Interviewer: The target is a sigma-70 family RNA polymerase sigma factor from Portibacter.

Target sequence: MSKDKNLIYLEGIKTRNSKVIQEIYDDILPGITSWVKQNGGQLDDAKDLFQEMIISIYKKQQQGEFELTCTFWSYSLVVCRNLWFAKNRKKDKIKYQEDVGSDHVSLDLDMQSTIEQQEQIMIYRKHFNSLAEKCQKVLSMFFAKVKMSEIAKKLDTSEAYIKKKKFKCKEELVSRIKADALYEELSEL

Starting minibinder: MKEELIEQFREFVKEFKSSNNEKARRFVSRYEGMVESFLKNPNVSEEEAKEYLQGFMGYAYIMYD

This is the structural model for those sequences.
């Protein structure tokens, strides 16, 4: 997942470069199709949403500079998901309007929160999985609420060692997460 | 058995909402409804729900606990 492709894709859309636009379809549409089918749609629905997304980007580029702070893939999924839910909410509009207001107050906020969660989970998994196996084992047992004394027994060591190991492992994981460029985009919550 | 995952998440929310760390309380409040909706979605398998919840709670414990 590289932001370097963002510039290639965006320039292709801006200039209506058919070769690059075909690359976007080849690279991105299969994932959008999979998502749409999981959410009650068909291939033709996915193609329509994807085309609407491309047109939306092109229109924004004509109005001024259009910059992405995430990968083109992540942006594409968010936009297509938003368009899909908007279509289905129109179909069920009578039902939801009686419940009202807060559910419809901010589609943009719901999408931003969805992107944030996906990125939080992704950055956590990336760096957790890169830790030494002993760190992964110790932290996993703490997350599962295993008592420190039991962890020490299972690993044939002292509680003092486990306390120190947990602290060290947690500091390492936090450091790696905070150094990731994606974390800077998430902002402090 | 997604009911167990939902109970685990509700215990997690209770823990974080009672935290002395305001950032932890705000973090959980921001995402509570979305996470619960994802776990309750019948199109989400138990394995998908488990992976999602473990990732979300793991991030929260590391960054805010």
């Amino acid at each position: 997942m590289s932001k370097d492709k963002n510039l290639i894709y965006l320039e292709g859309i801006k200039t209506r470069n058919s070769k690059v636009i075909q690359e976007i379809y080849d690279d991105i549409l299969p994932g959008i199709t999979s998502w749409v089918k999981q959410n009650g749609g068909q291939l033709d629905d996915a193609k329509d949403l994807f085309q609407e997304m491309i047109i939306s980007i092109y229109k924004k580029q004509q109005q001024g500079e259009f910059e992405l702070t995430c990968t083109f893939w992540s942006y594409s999924l968010v936009v297509c998901r938003n368009l899909w839910f908007a279509k289905n909410r129109k179909k069920d509009k009578i039902k939801y309007q009686e419940d009202v207001g807060s559910d419809h107050v901010s589609l943009d906020l719901d999408m931003q929160s969805t992107i944030e969660q996906q990125e939080q989970i992704m950055i956590y998994r990336k760096h957790f999985n890169s830790l030494a196996e002993k760190c992964q084992k110790v932290l996993s047992m703490f997350f599962a609420k295993v008592k420190m004394s039991e962890i020490a027994k299972k690993l044939d060591t002292s509680e003092a060692y486990i306390k120190k190991k947990k602290f060290k492992c947690k500091e390492e994981l936090v450091s790696r997460i905070k150094a990731d460029a994606l974390y800077e985009e998430l902002s402090e919550l | 058995m997604k009911e167990e995952l939902i109970e685990q998440f509700r215990e997690f929310v209770k823990e974080f909402k009672s935290s002395n760390n305001e950032k932890a309380r705000r973090f959980v409040s921001r995402y509570e409804g979305m996470v619960e909706s994802f776990l309750k979605n019948p199109n989400v398998s138990e394995e998908e729900a488990k992976e999602y919840l473990q990732g979300f709670m793991g991030y929260a414990y590391i960054m805010y606990d």

All structures and binding effects here are model predictions, so experiments might show something different.

What does Y52M, in the binder's third helix, do?

Designer: It is predicted to impair binding severely. Binder Y52 hydrogen-bonds to target Q117 and rests against target I121. Methionine touches both but cannot keep the hydrogen bond, which suggests that nonpolar contact alone is insufficient here. The starting design remains the parent, the best so far and the basis for the next substitution.

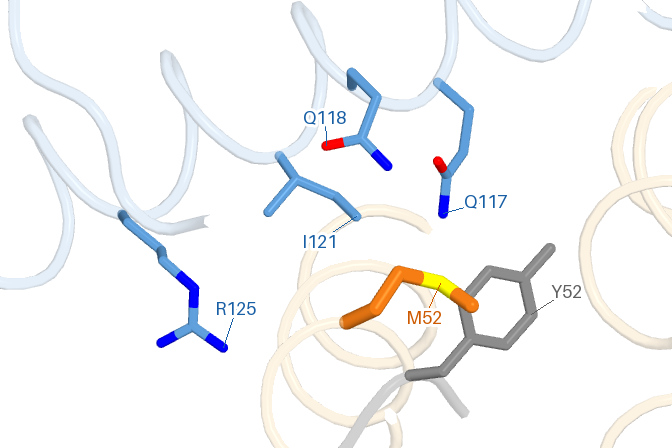
Binder Y52M near target Q117 and I121, with the old side chain gray, the new one orange and target residues blue. Throughout, dashed lines are the polar contacts of just the one model drawn; only those that persist from model to model count as bonds in the text.

Interviewer: What about Y64D, at the end of that helix?

Designer: Predicted affinity is much lower. The tyrosine only grazes target L189, and aspartate finds no lasting partner. The binder shifts, losing the hydrogen bonds from its Y31 to target Q120 and from its E51 to target R125. The tyrosine may help position the binder, though its small contact does not explain how.

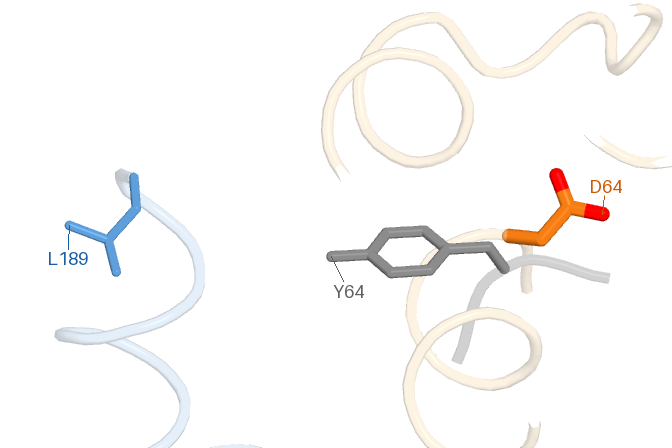
Binder Y64D beside target L189.

Interviewer: And its neighbor, with M63Q?

Designer: The calculation strongly disfavors it. Binder M63 nestles against target I177, K178 and Y183. Glutamine gains a hydrogen bond to Y183 but lets go of the others. This patch seems to prefer a flexible hydrophobic chain to a polar amide.

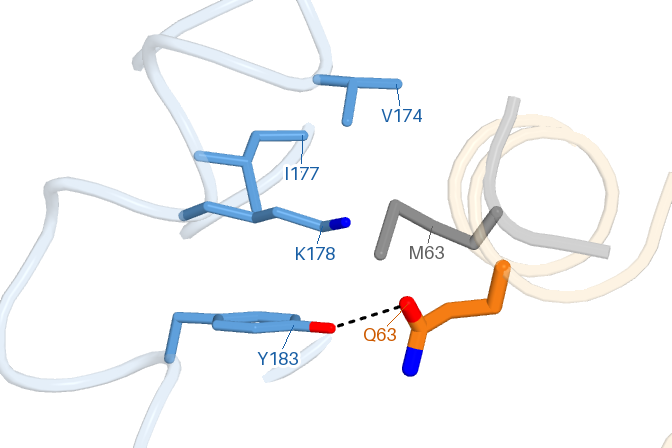
Binder M63Q among target V174, I177, K178 and Y183.

Interviewer: How does M34F fare in the second helix?

Designer: It underperforms the parent in silico. Methionine lies along target S113, T114 and Q117, whereas phenylalanine loses S113. A rigid ring may follow this helical surface less closely.

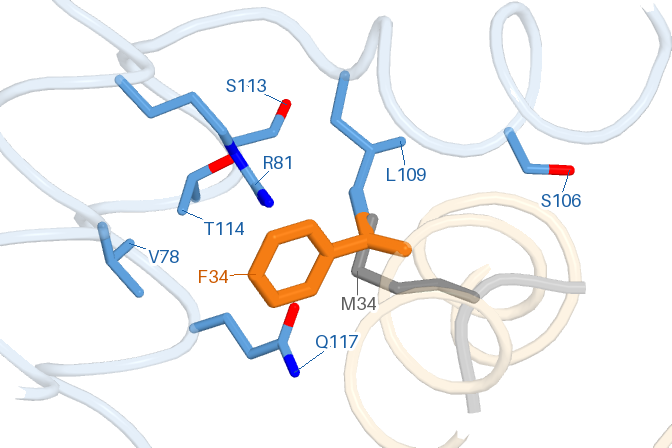
Binder M34F facing target S113, T114 and Q117.

Interviewer: What happens with I62A in the third helix?

Designer: Predicted affinity is higher, and this design becomes the parent. Isoleucine touches target F143, K170, L173 and V174, while alanine retains only L173. Binder M63 now reaches target V174, and binder Y61 loses its hydrogen bond to target K145. The contacts alone do not explain the gain, but removing a branched side chain might relieve crowding, and alanine suits helices.

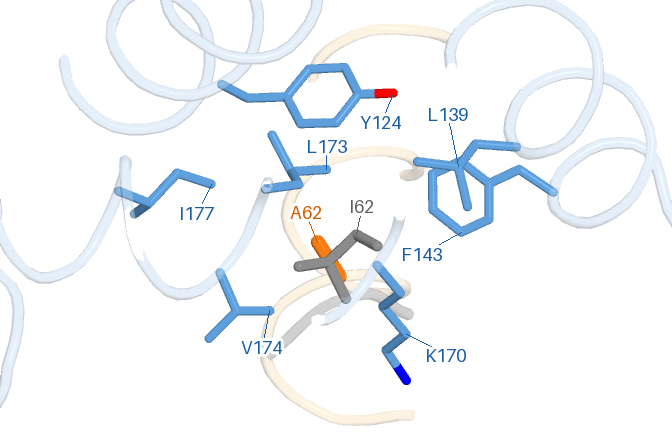
Binder I62A with target F143, K170, L173 and V174.

Interviewer: With A62 in place, what does Y64H do?

Designer: It is computed to be unfavorable. In this parent, binder Y64 hydrogen-bonds to the backbone of target L189. Histidine makes no persistent contact, and new contacts from binder N43 and V44 apparently do not compensate. Like aspartate, it may lack tyrosine's reach.

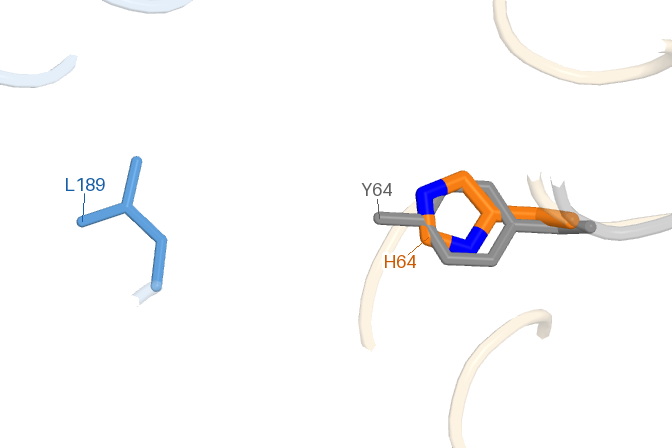
Binder Y64H next to target L189.

Interviewer: And V35H, in the second helix?

Designer: That design underperforms by a wide margin in silico. Valine scarcely reaches target Q117, while histidine presses against it and forms a hydrogen bond. However, the binder moves, and its Y31 trades hydrogen bonds with target E116 and Q120 for one to the backbone of target S113. The new arrangement probably costs more than it supplies.

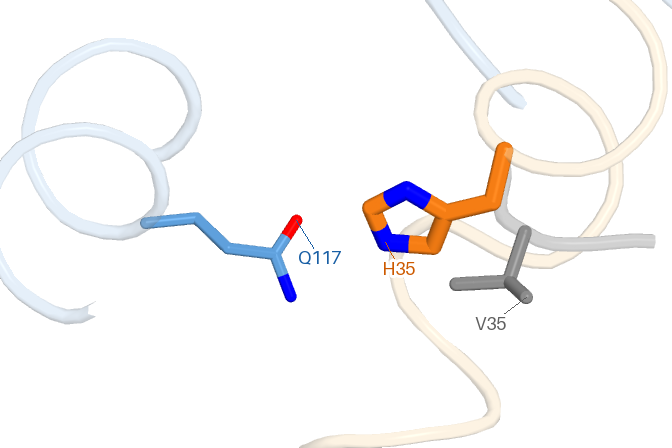
Binder V35H opposite target Q117.

Interviewer: What does G58M do in the third helix?

Designer: It lowers predicted affinity sharply. Glycine sits just within reach of target Y124 and F143. Methionine leans on Y124, but the binder is displaced and its Y59 loses target I123. There may be too little room for a long side chain.

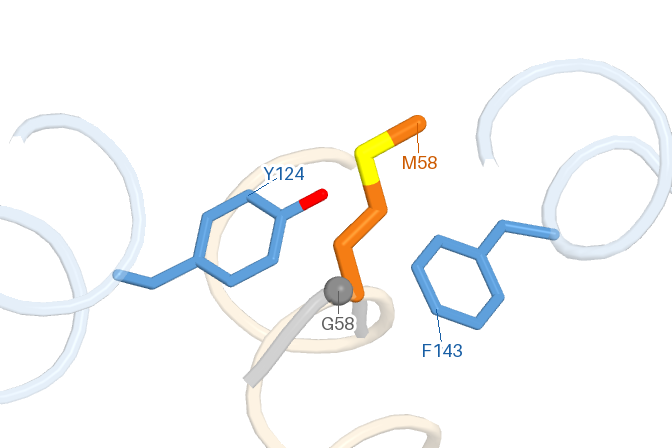
Binder G58M near target Y124 and F143.

Interviewer: How about Y59I, one position along?

Designer: It is strongly disfavored by the calculation. The tyrosine spreads across target Q120, I123 and Y124. Isoleucine exchanges I123 for target I121, while binder F27 and F56 lose their respective contacts with target Q120 and I121. A short, branched chain seems a poor replacement for the broad ring.

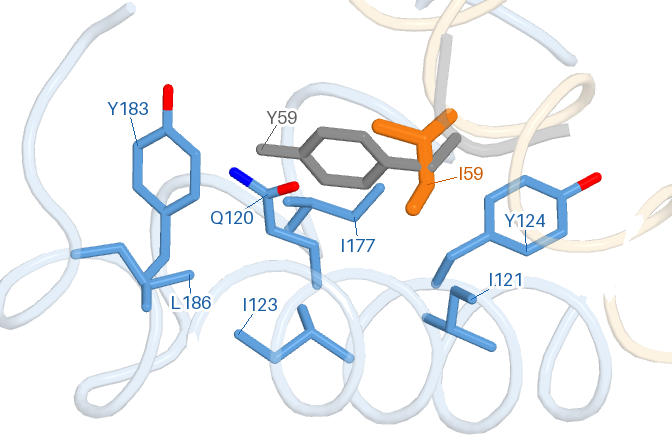
Binder Y59I with target Q120, I121, I123 and Y124.

Interviewer: Returning to position 58, what about G58W?

Designer: It is predicted to impair binding greatly. Unlike glycine, tryptophan covers target Y124, S140, F143 and A144, yet binder M34, F56 and Y59 all give up contacts. As with methionine, bulk here appears to disturb the fit elsewhere.

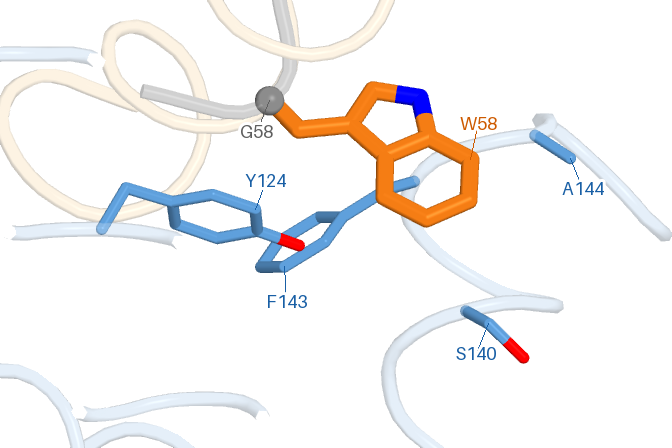
Binder G58W among target Y124, S140, F143 and A144.

Interviewer: What comes of E51Y, earlier in that helix?

Designer: Predicted affinity is essentially unchanged, so the parent stays. The backbone hydrogen bond between this position and target R125 persists. Tyrosine also lies against that arginine, without evident benefit.

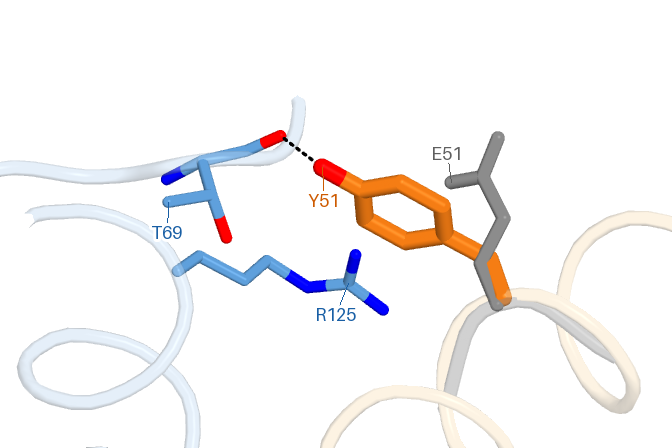
Binder E51Y near target T69 and R125, with the old binder overlaid on the new pose.

Interviewer: And R30S, in the second helix?

Designer: The calculation disfavors it. Binder R30 forms a salt bridge with target E116 and touches target L189. Serine keeps neither, and the binder shifts. Arginine's length and positive charge probably help anchor this helix.

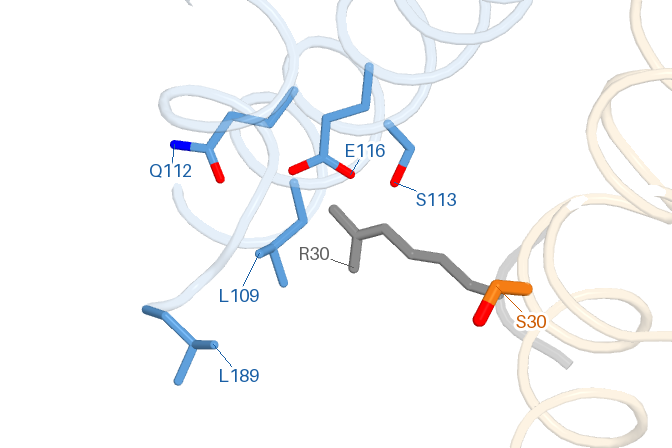
Binder R30S with target E116 and L189.

Interviewer: What does E51L do?

Designer: It performs about like the parent in silico and is not kept. Leucine preserves the backbone hydrogen bond with target R125. That glutamate, tyrosine and leucine behave alike suggests that the side chain matters little here.

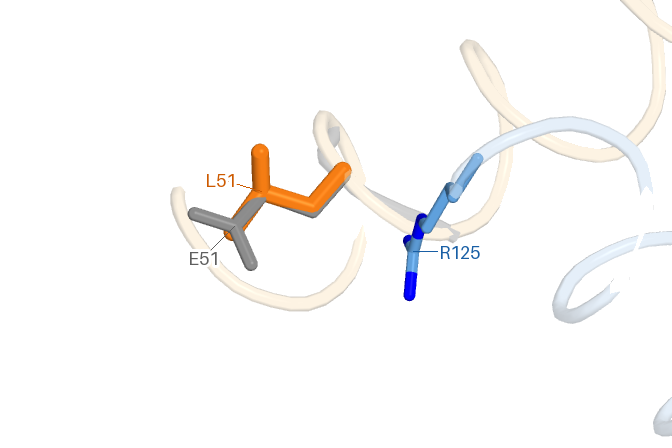
Binder E51L beside target R125.

Interviewer: How does F56T fare in the third helix?

Designer: It outperforms the parent in silico and is carried forward alongside I62A. Phenylalanine rests on target Q117 and I121, whereas threonine hydrogen-bonds to Q117. A small hydroxyl-bearing side chain may suit that amide better, even though binder F27 also loses contact with target Q120.

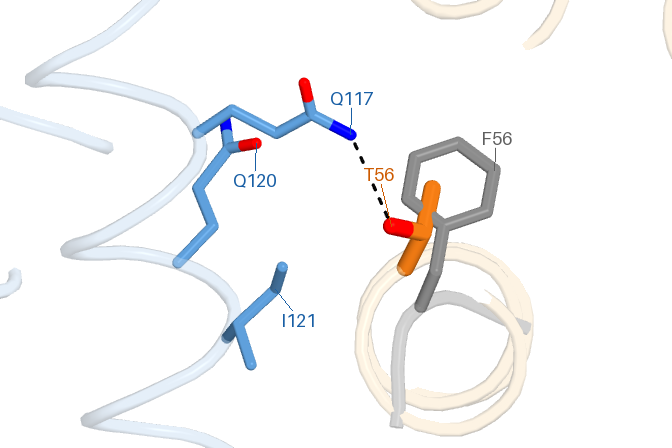
Binder F56T facing target Q117, Q120 and I121.

Interviewer: And the adjacent substitution, G55L?

Designer: It is computed to be roughly neutral, so the parent stands. Glycine only brushes target I121 and Y124, while leucine settles against both and target R125. Binder E51 swaps its backbone hydrogen bond with R125 for a salt bridge, but binder A62 loses target L173. The gains and losses may cancel.

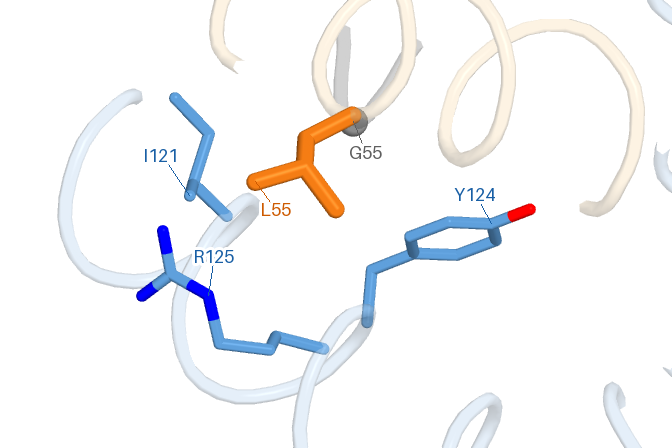
Binder G55L near target I121, Y124 and R125.

Interviewer: Which design is best overall?

Designer: I62A/F56T, which has higher predicted affinity than the start and a confidently modelled interface.

Its sequence: MKEELIEQFREFVKEFKSSNNEKARRFVSRYEGMVESFLKNPNVSEEEAKEYLQGTMGYAYAMYD

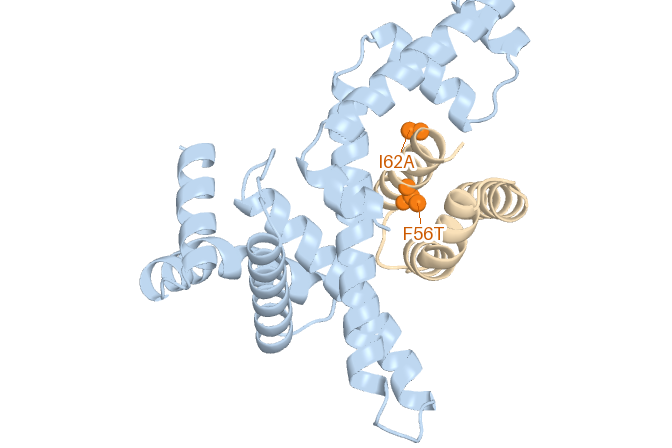
The final complex, with the target pale blue, the binder pale orange and the I62A/F56T side chains as orange spheres.

Interviewer: What does this target want from a binder?

Designer: The predictions favor polar partners along the target helix bearing E116, Q117 and Q120. Binder R30 supplies a positive charge for E116, and binder Y52 and T56 offer hydroxyls to Q117. Binder Y31 hydrogen-bonds to E116 and Q120, although no substitution tests it directly.

For packing, they favor flexible methionines at binder positions 34 and 63, the first against target S113 and T114, the second against target V174, I177, K178 and Y183. They also prefer the binder's Y59 ring against target Y124, a small alanine at binder position 62, and tyrosine at 64.

Binder position 51 tolerates tyrosine or leucine, and 55 accepts leucine. The changes to avoid in the binder are bulk at 58, histidine at 35, a polar amide at 63, and loss of the polar interactions at 30 or 52. In these predictions, added contact is no guarantee of tighter binding, especially when it displaces interactions already in place.